Scientist: The target is a PilZ domain-containing protein from Acidobacteriota: MGHEVAERRVNPRVSAVFDLQGIPDEGGVVARMQGADLSLGGLRCTSTADFPEMTQLAVRLLLPLAGEKQTEPVDVKAVVVRRHEIPSATSDDLRYELALFFTGLEGDAKDRISRFLES

The starting minibinder is: MDERYREIVEKFRKNFNGEFDGDPGDPEDLLEILHRFFRRIQSLPEGSREYERAFEIFIAMFEYYEEYREELQ

Predicted starting complex, target first:
């Protein structure tokens, strides 16, 4: 009995609004960010600060999970893959759009992001 | 669509042949490949021609991964 047809294990990208912060690994400006979508591979957000591509960040996600009164932060490492300035920003201080790639997502952080994606 | 990504995978294979397990043309393998590729890029001298080429390939592969996930939603 073969198992040649693997069950699809797709990591969905979920459109959602959530708060997060980004801090460069080498130090510097703490950026306040608002997430626009999320997956196990990364996220897209708007940000108060701009960062060059390939900047490594420590990211703190505030994900609203059903059944929790307090939002526990999720800490994950990421790298900036794409950035641009938003020409006609709707928020005075969220002027940059960033795409972030999670460079290491394991354990509890992965589990909590997975729970959010499934909700 | 697939033609564009096939060119990207050929570029990856030509420049980094034999350095990575898995098939970058298979989206189910791609995330792990991207993690390993990112670490490979970190080992290159910043500003070098190889660094810039690797970074461009990495971005293109990441964008394909993002498109694949959108198609499945």
């Amino acid at each position: 009995m073969g198992h040649e047809v693997a069950e699809r294990r797709v990591n969905p990208r979920v459109s959602a609004v959530f708060d997060l912060q980004g801090i460069p690994d080498e130090g510097g400006v703490v950026a306040r960010m608002q997430g626009a979508d999320l997956s196990l591979g990364g996220l897209r957000c708007t940000s108060t600060a701009d960062f060059p591509e390939m900047t490594q960040l420590a990211v703190r996600l505030l994900l609203p999970l059903a059944g929790e009164k307090q939002t526990e932060p999720v800490d994950v490492k990421a790298v900036v893959v794409r950035r641009h300035e938003i020409p006609s920003a709707t928020s005075d201080d969220l002027r940059y759009e960033l795409a972030l790639f999670f460079t290491g997502l394991e354990g509890d952080a992965k589990d909590r992001i997975s729970r959010f994606l499934e909700s | 669509m697939d033609e564009r990504y096939r060119e990207i995978v050929e570029k990856f294979r030509k420049n980094f042949n034999g350095e990575f397990d898995g098939d970058p043309g298979d989206p189910e393998d791609l995330l792990e490949i991207l993690h390993r590729f990112f670490r490979r890029i970190q080992s290159l001298p910043e500003g070098s021609r190889e660094y810039e080429r690797a970074f461009e390939i990495f971005i293109a592969m990441f964008e394909y991964y993002e498109e694949y996930r959108e198609e499945l939603q």

Colleague: All structures and binding effects here are predictions, as none of these binders has been made or tested.

Scientist: What happens with binder edits Leu34 to Val and Phe38 to Met?

Colleague: Both sit in helix 2, where Leu34 touches target Phe101 and Phe38 covers target Met54, Gln56, Val79 and Thr103. Predicted binding is sharply reduced. No reliable pose emerges, but the smaller side chains may leave this largely nonpolar patch underfilled.

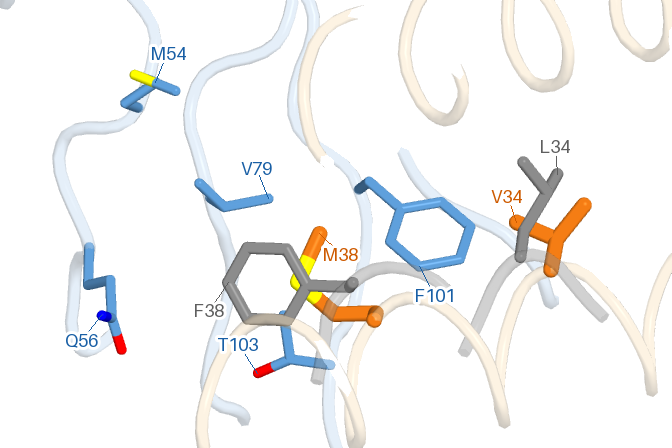
Binder Leu34 to Val and Phe38 to Met, with old side chains gray, new ones orange, and target Met54, Val79 and Phe101 among the blue residues. Throughout, dashed lines are the polar contacts of just the one model drawn; a bond that most other predictions lack is treated as absent in the text.

Scientist: And Gln42 to Arg with Arg69 to Lys?

Colleague: Gln42 hydrogen-bonds to target Gln56. Arg69, in helix 3, lies against target Asn11 and Arg13 and hydrogen-bonds to Ser39 and the Pro12 backbone. Predicted binding is essentially unchanged. Arg42 keeps its bond, while Lys69 only grazes the target, suggesting Arg69's bonds are dispensable.

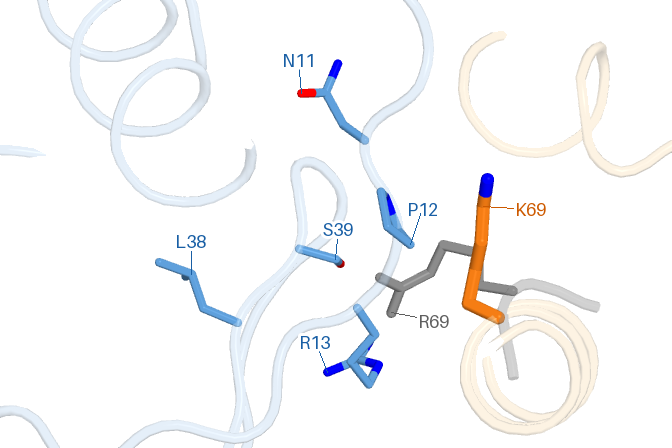
Binder Arg69 to Lys near target Asn11, Arg13 and Ser39.

Scientist: What about Glu63 to Leu and Leu72 to Phe?

Colleague: Glu63 forms a salt bridge with target Arg82, and Leu72 touches target Val10. The predicted effect is neutral. Leu63 rests against Arg82, Phe72 makes no lasting contact, and binder Glu66 loses its bridge to target Arg13. Binder Phe38 gains target Phe101, perhaps compensating.

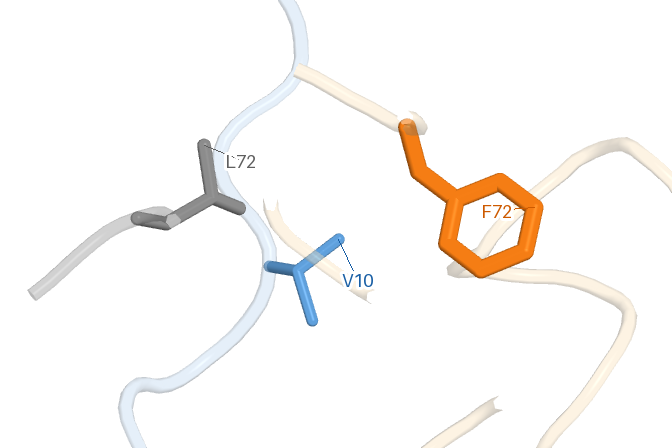
Binder Leu72 to Phe near target Val10, with the old binder overlaid on the new pose.

Scientist: Gln42 to Asn with Arg69 to Met?

Colleague: The originals hydrogen-bond to target Gln56, Pro12 and Ser39. Predicted binding stays about level. The shorter Asn42 still reaches Gln56, and Met69 hardly touches the target. Losing repulsion from target Arg13 may offset the missing bonds.

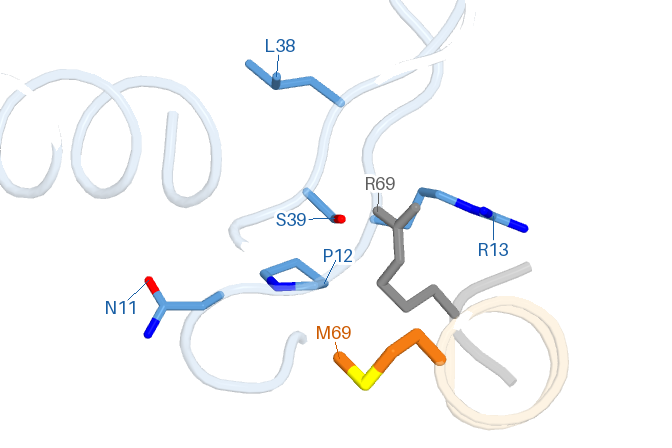
Binder Arg69 to Met near target Pro12, Arg13 and Ser39.

Scientist: How about Phe58 to Tyr and Phe62 to Leu?

Colleague: Both helix 3 rings press against target Phe101, and Phe62 also meets target Val81. This variant is expected to hurt badly, and its pose is uncertain. Burying a hydroxyl, losing a ring, or both could be responsible.

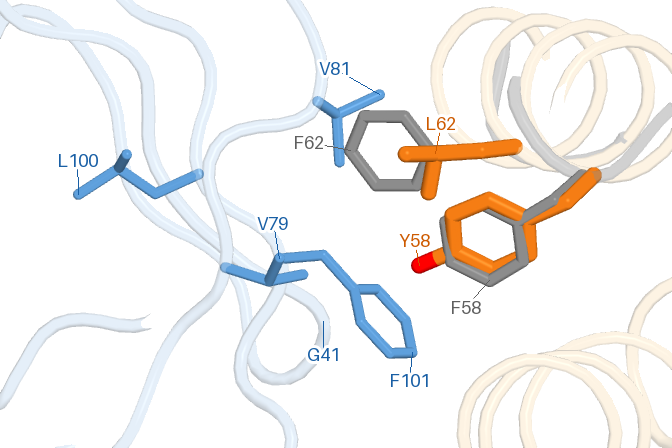
Binder Phe58 to Tyr and Phe62 to Leu, overlaid on the earlier pose, near target Val81 and Phe101.

Scientist: Leu34 to Gln with Phe58 to Trp?

Colleague: Both originals contact target Phe101. The predicted effect is negative. Without a dependable pose, I can only infer that a polar amide or a bulkier ring fits poorly against that hydrophobic side chain.

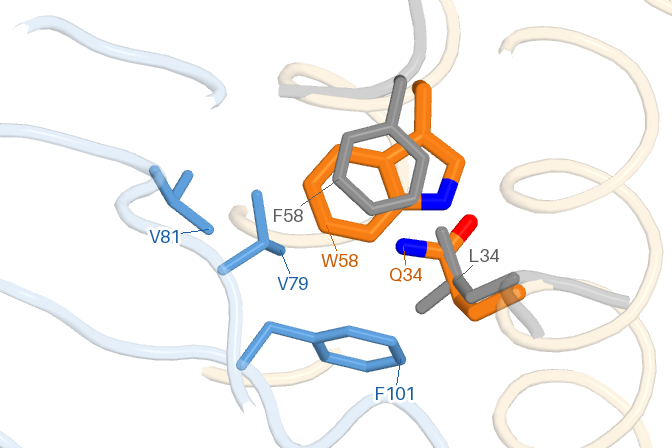
Binder Leu34 to Gln and Phe58 to Trp near target Val79, Val81 and Phe101.

Scientist: What do Leu31 to Gln and Tyr51 to Phe do?

Colleague: Leu31, in helix 2, sits against target Gly41, while Tyr51 brushes target Met54. The pair is predicted to diminish binding greatly, leaving no trustworthy pose. Glycine allows close packing, which may suit leucine better than a polar amide.

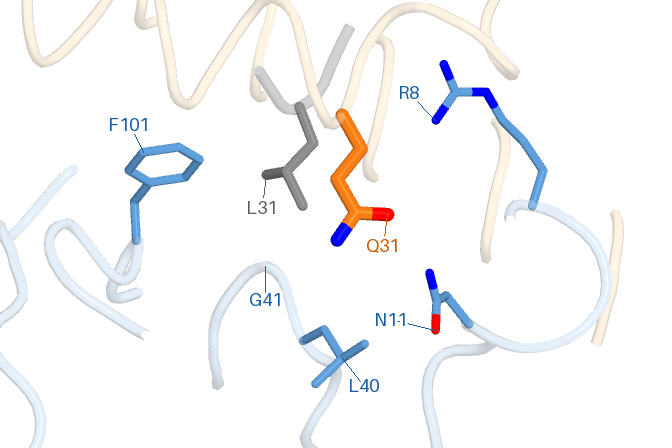
Binder Leu31 to Gln near target Leu40, Gly41 and Phe101.

Scientist: And Phe55 to Tyr with Leu72 to Gly?

Colleague: Phe55, in helix 3, contacts target Glu53 and Met54, and Leu72 meets target Val10. Predicted binding is about the same. Tyr55 retains Met54, and Gly72 has no stable contact, again suggesting that Leu72 contributes little.

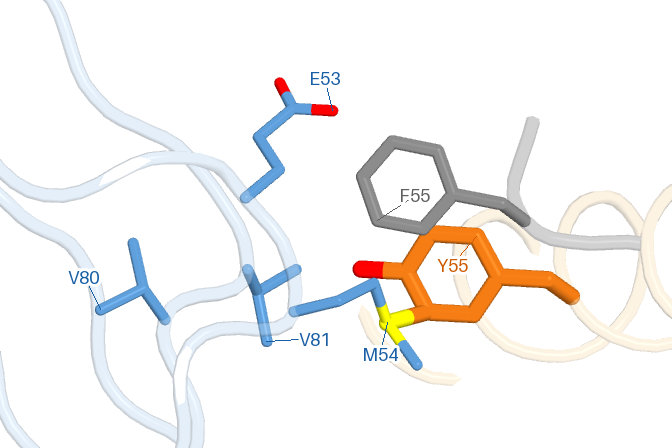
Binder Phe55 to Tyr near target Glu53 and Met54.

Scientist: Phe55 to Trp with Arg69 to Leu?

Colleague: Phe55 lies on target Glu53 and Met54, and Arg69 sits beside the likewise positive target Arg13. Predicted binding is greatly improved, making this the current lead. Trp55 spans target Met54 and Val79, Leu69 leans on Arg13, and binder Glu66 switches its bridge from Arg13 to target Arg82. Broader hydrophobic coverage and packing without repulsion may both help, though removing that charge was not enough in the Met69 variant.

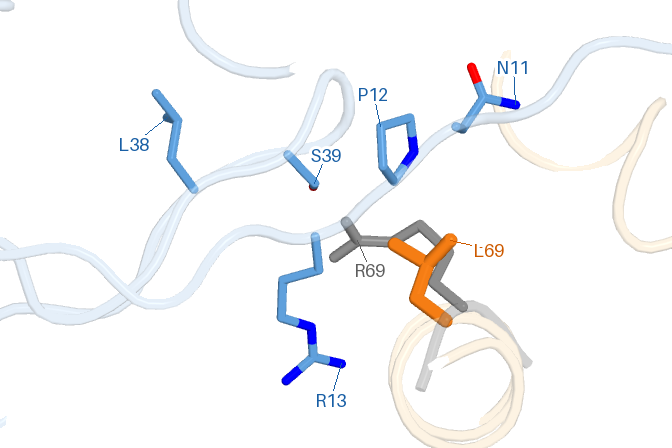
Binder Arg69 to Leu near target Asn11, Arg13 and Ser39.

Scientist: From that lead, what about Glu28 to Lys and Leu31 to Val?

Colleague: Glu28, in a loop, forms a salt bridge with target Arg8, and Leu31 now touches target Leu40 and Gly41. The pair is expected to hurt. Lys28 meets target Val10, and binder Glu66 and Glu70 gain bridges to target Arg44. Val31 loses Leu40, however, so its shorter reach may be the cost.

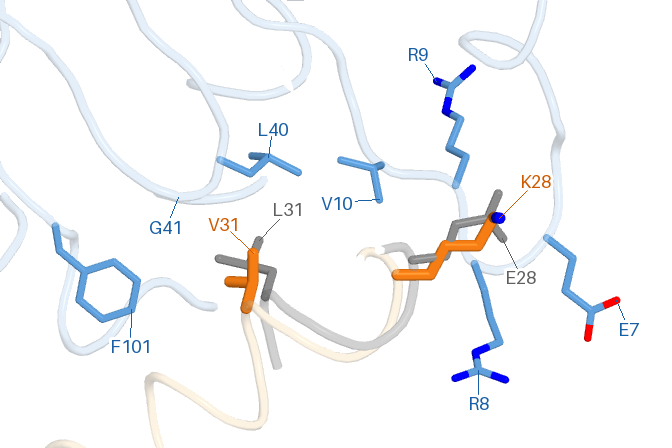
Binder Glu28 to Lys and Leu31 to Val near target Arg8, Val10, Leu40 and Gly41.

Scientist: Glu28 to Leu with Glu70 to Tyr?

Colleague: Glu28 pairs with target Arg8, and Glu70, in helix 3, rests on target Arg13. The predicted effect is neutral. Leu28 lies along target Arg8, Arg9 and Val10, perhaps replacing the bridge with packing, while Tyr70 only skims Arg13.

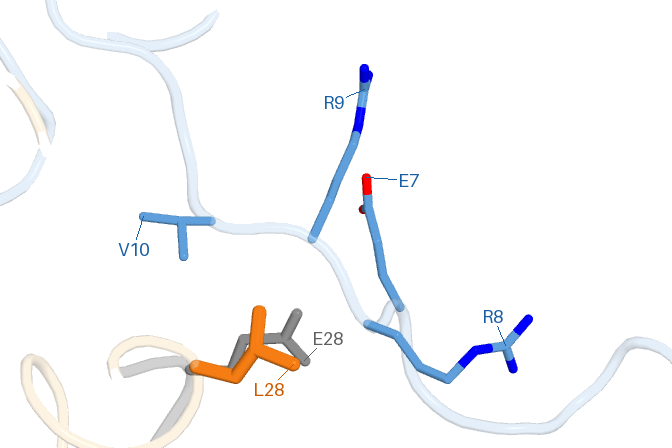
Binder Glu28 to Leu near target Arg8, Arg9 and Val10.

Scientist: What about Leu31 to Gln with Glu70 to Arg?

Colleague: Leu31 covers target Leu40 and Gly41, and Glu70 touches target Arg13. The predicted effect is strongly negative. Gln31 scarcely reaches its patch, and Arg70 approaches target Arg44. Lost packing and charge repulsion are both plausible causes.

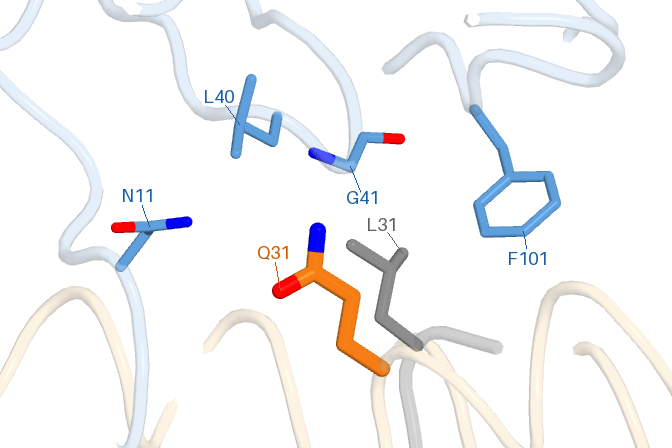
Binder Leu31 to Gln near target Leu40 and Gly41.

Scientist: Leu31 to Met and Glu67 to Asp?

Colleague: Leu31 contacts target Leu40 and Gly41, whereas Glu67 has no regular partner. Predicted binding is reduced. Asp67 also stays clear, Met31 trades Leu40 for target Phe101, and binder Glu66 moves from target Arg82 to Arg13, near the negative target Asp37. Hydrophobicity alone seems insufficient at position 31.

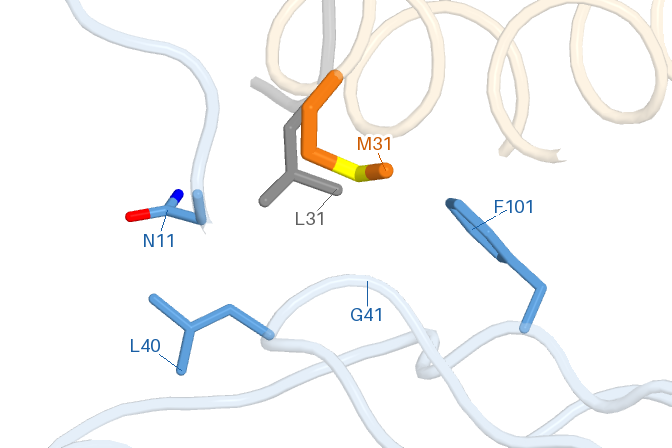
Binder Leu31 to Met near target Leu40, Gly41 and Phe101.

Scientist: And Glu28 to Lys with Glu70 to Asp?

Colleague: Glu28 bridges to target Arg8, and Glu70 lies against target Arg13. This variant is predicted to boost binding and becomes the current lead. Lys28 touches target Arg8 and Val10, while Asp70 and binder Glu66 each form salt bridges with target Arg13 and Arg44. That network of opposite charges may explain the gain, although neither edit appears alone.

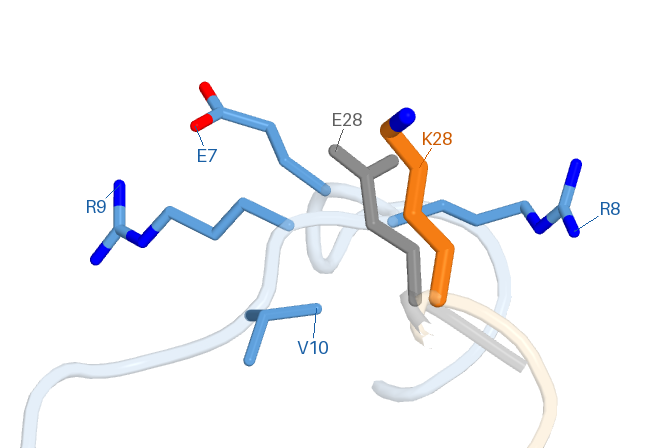
Binder Glu28 to Lys near target Arg8 and Val10.

Scientist: Building on that, His35 to Glu and Tyr51 to Asn?

Colleague: His35, in helix 2, touches target Phe101 and hydrogen-bonds to the Phe102 backbone. Tyr51 rests on target Met54. Predicted binding holds roughly steady. Glu35 keeps the packing without the bond, and Asn51 barely reaches Met54. Binder Leu31 picks up Phe101, possibly balancing those losses.

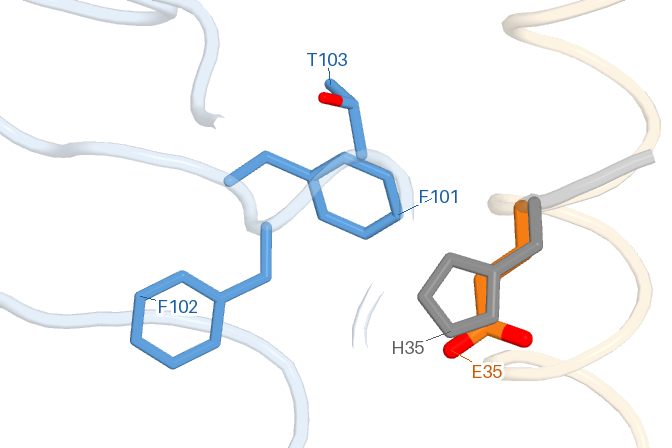
Binder His35 to Glu near target Phe101, Phe102 and Thr103.

Scientist: Phe38 to Glu with Tyr68 to Glu?

Colleague: Phe38 covers target Gln56, Val79 and Thr103, and Tyr68 meets target Val10. These edits are expected to hurt severely. Glu38 contacts target Phe101 and Thr103, probably an uncomfortable setting for a charge. Glu68 and binder Tyr65 both lose Val10, which may add to the penalty.

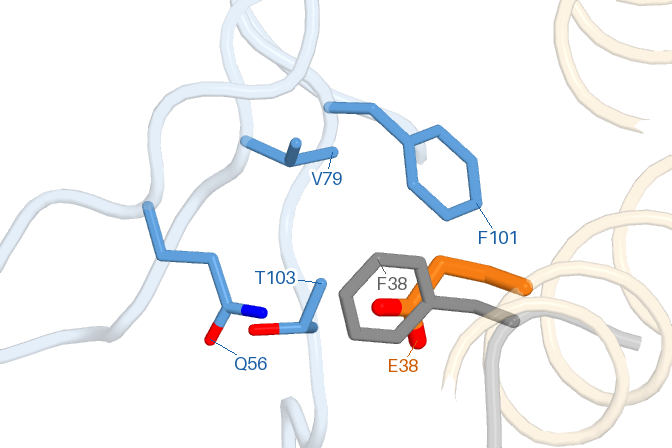
Binder Phe38 to Glu near target Gln56, Val79, Phe101 and Thr103.

Scientist: How about Lys28 to Glu and Leu31 to Ile?

Colleague: Lys28 touches target Arg8 and Val10, and Leu31 target Leu40 and Gly41. The pair is predicted to diminish binding. Glu28 keeps both contacts, but Ile31 merely grazes target Gly41 and Phe101, and binder Asp29 loses its bridge to Arg8. Isoleucine branches nearer the backbone and may fit less well.

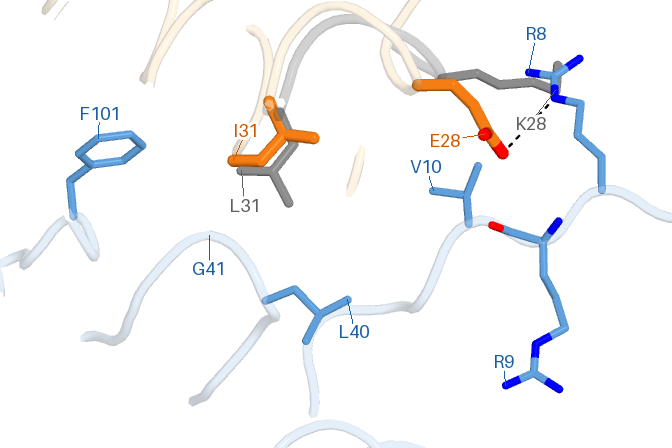
Binder Lys28 to Glu and Leu31 to Ile near target Arg8, Val10, Leu40 and Gly41.

Scientist: Which design comes out best overall?

Colleague: The current lead, carrying Glu28 to Lys, Phe55 to Trp, Arg69 to Leu and Glu70 to Asp. Its predicted binding is greatly improved over the start, with a confidently modelled interface.

Its sequence is: MDERYREIVEKFRKNFNGEFDGDPGDPKDLLEILHRFFRRIQSLPEGSREYERAWEIFIAMFEYYEEYLDELQ

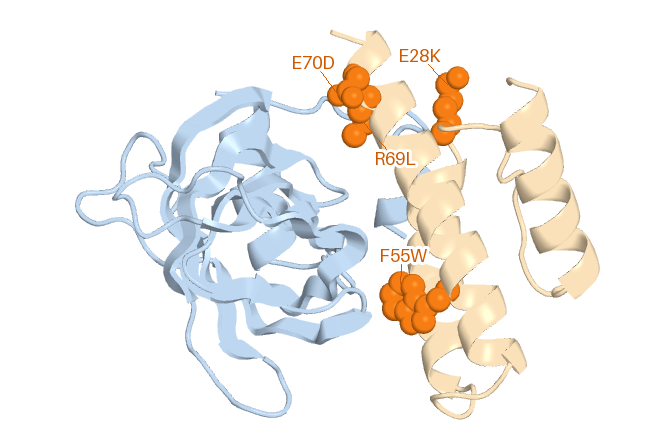
The final complex, with the target pale blue, the binder pale orange and side chains that differ from the start as orange spheres.

Scientist: So what does this target want from a binder?

Colleague: The predictions favor a hydrophobic center, with binder Leu34, Phe38, Phe58 and Phe62 over target Val79, Val81 and Phe101. They favor leucine at binder position 31, against target Leu40 and Gly41, since every variant with Gln, Val, Met or Ile there fares worse. The gains come with a large aromatic at binder position 55 alongside leucine at 69, and with lysine at 28 alongside aspartate at 70, which joins binder Glu66 in facing target Arg13 and Arg44.

Binder positions 35, 42, 63 and 72 appear more tolerant. Because the edits come in pairs, individual roles remain inferences, but the predictions argue against shrinking the central side chains, making them polar, or placing positive charge beside target Arg13 and Arg44.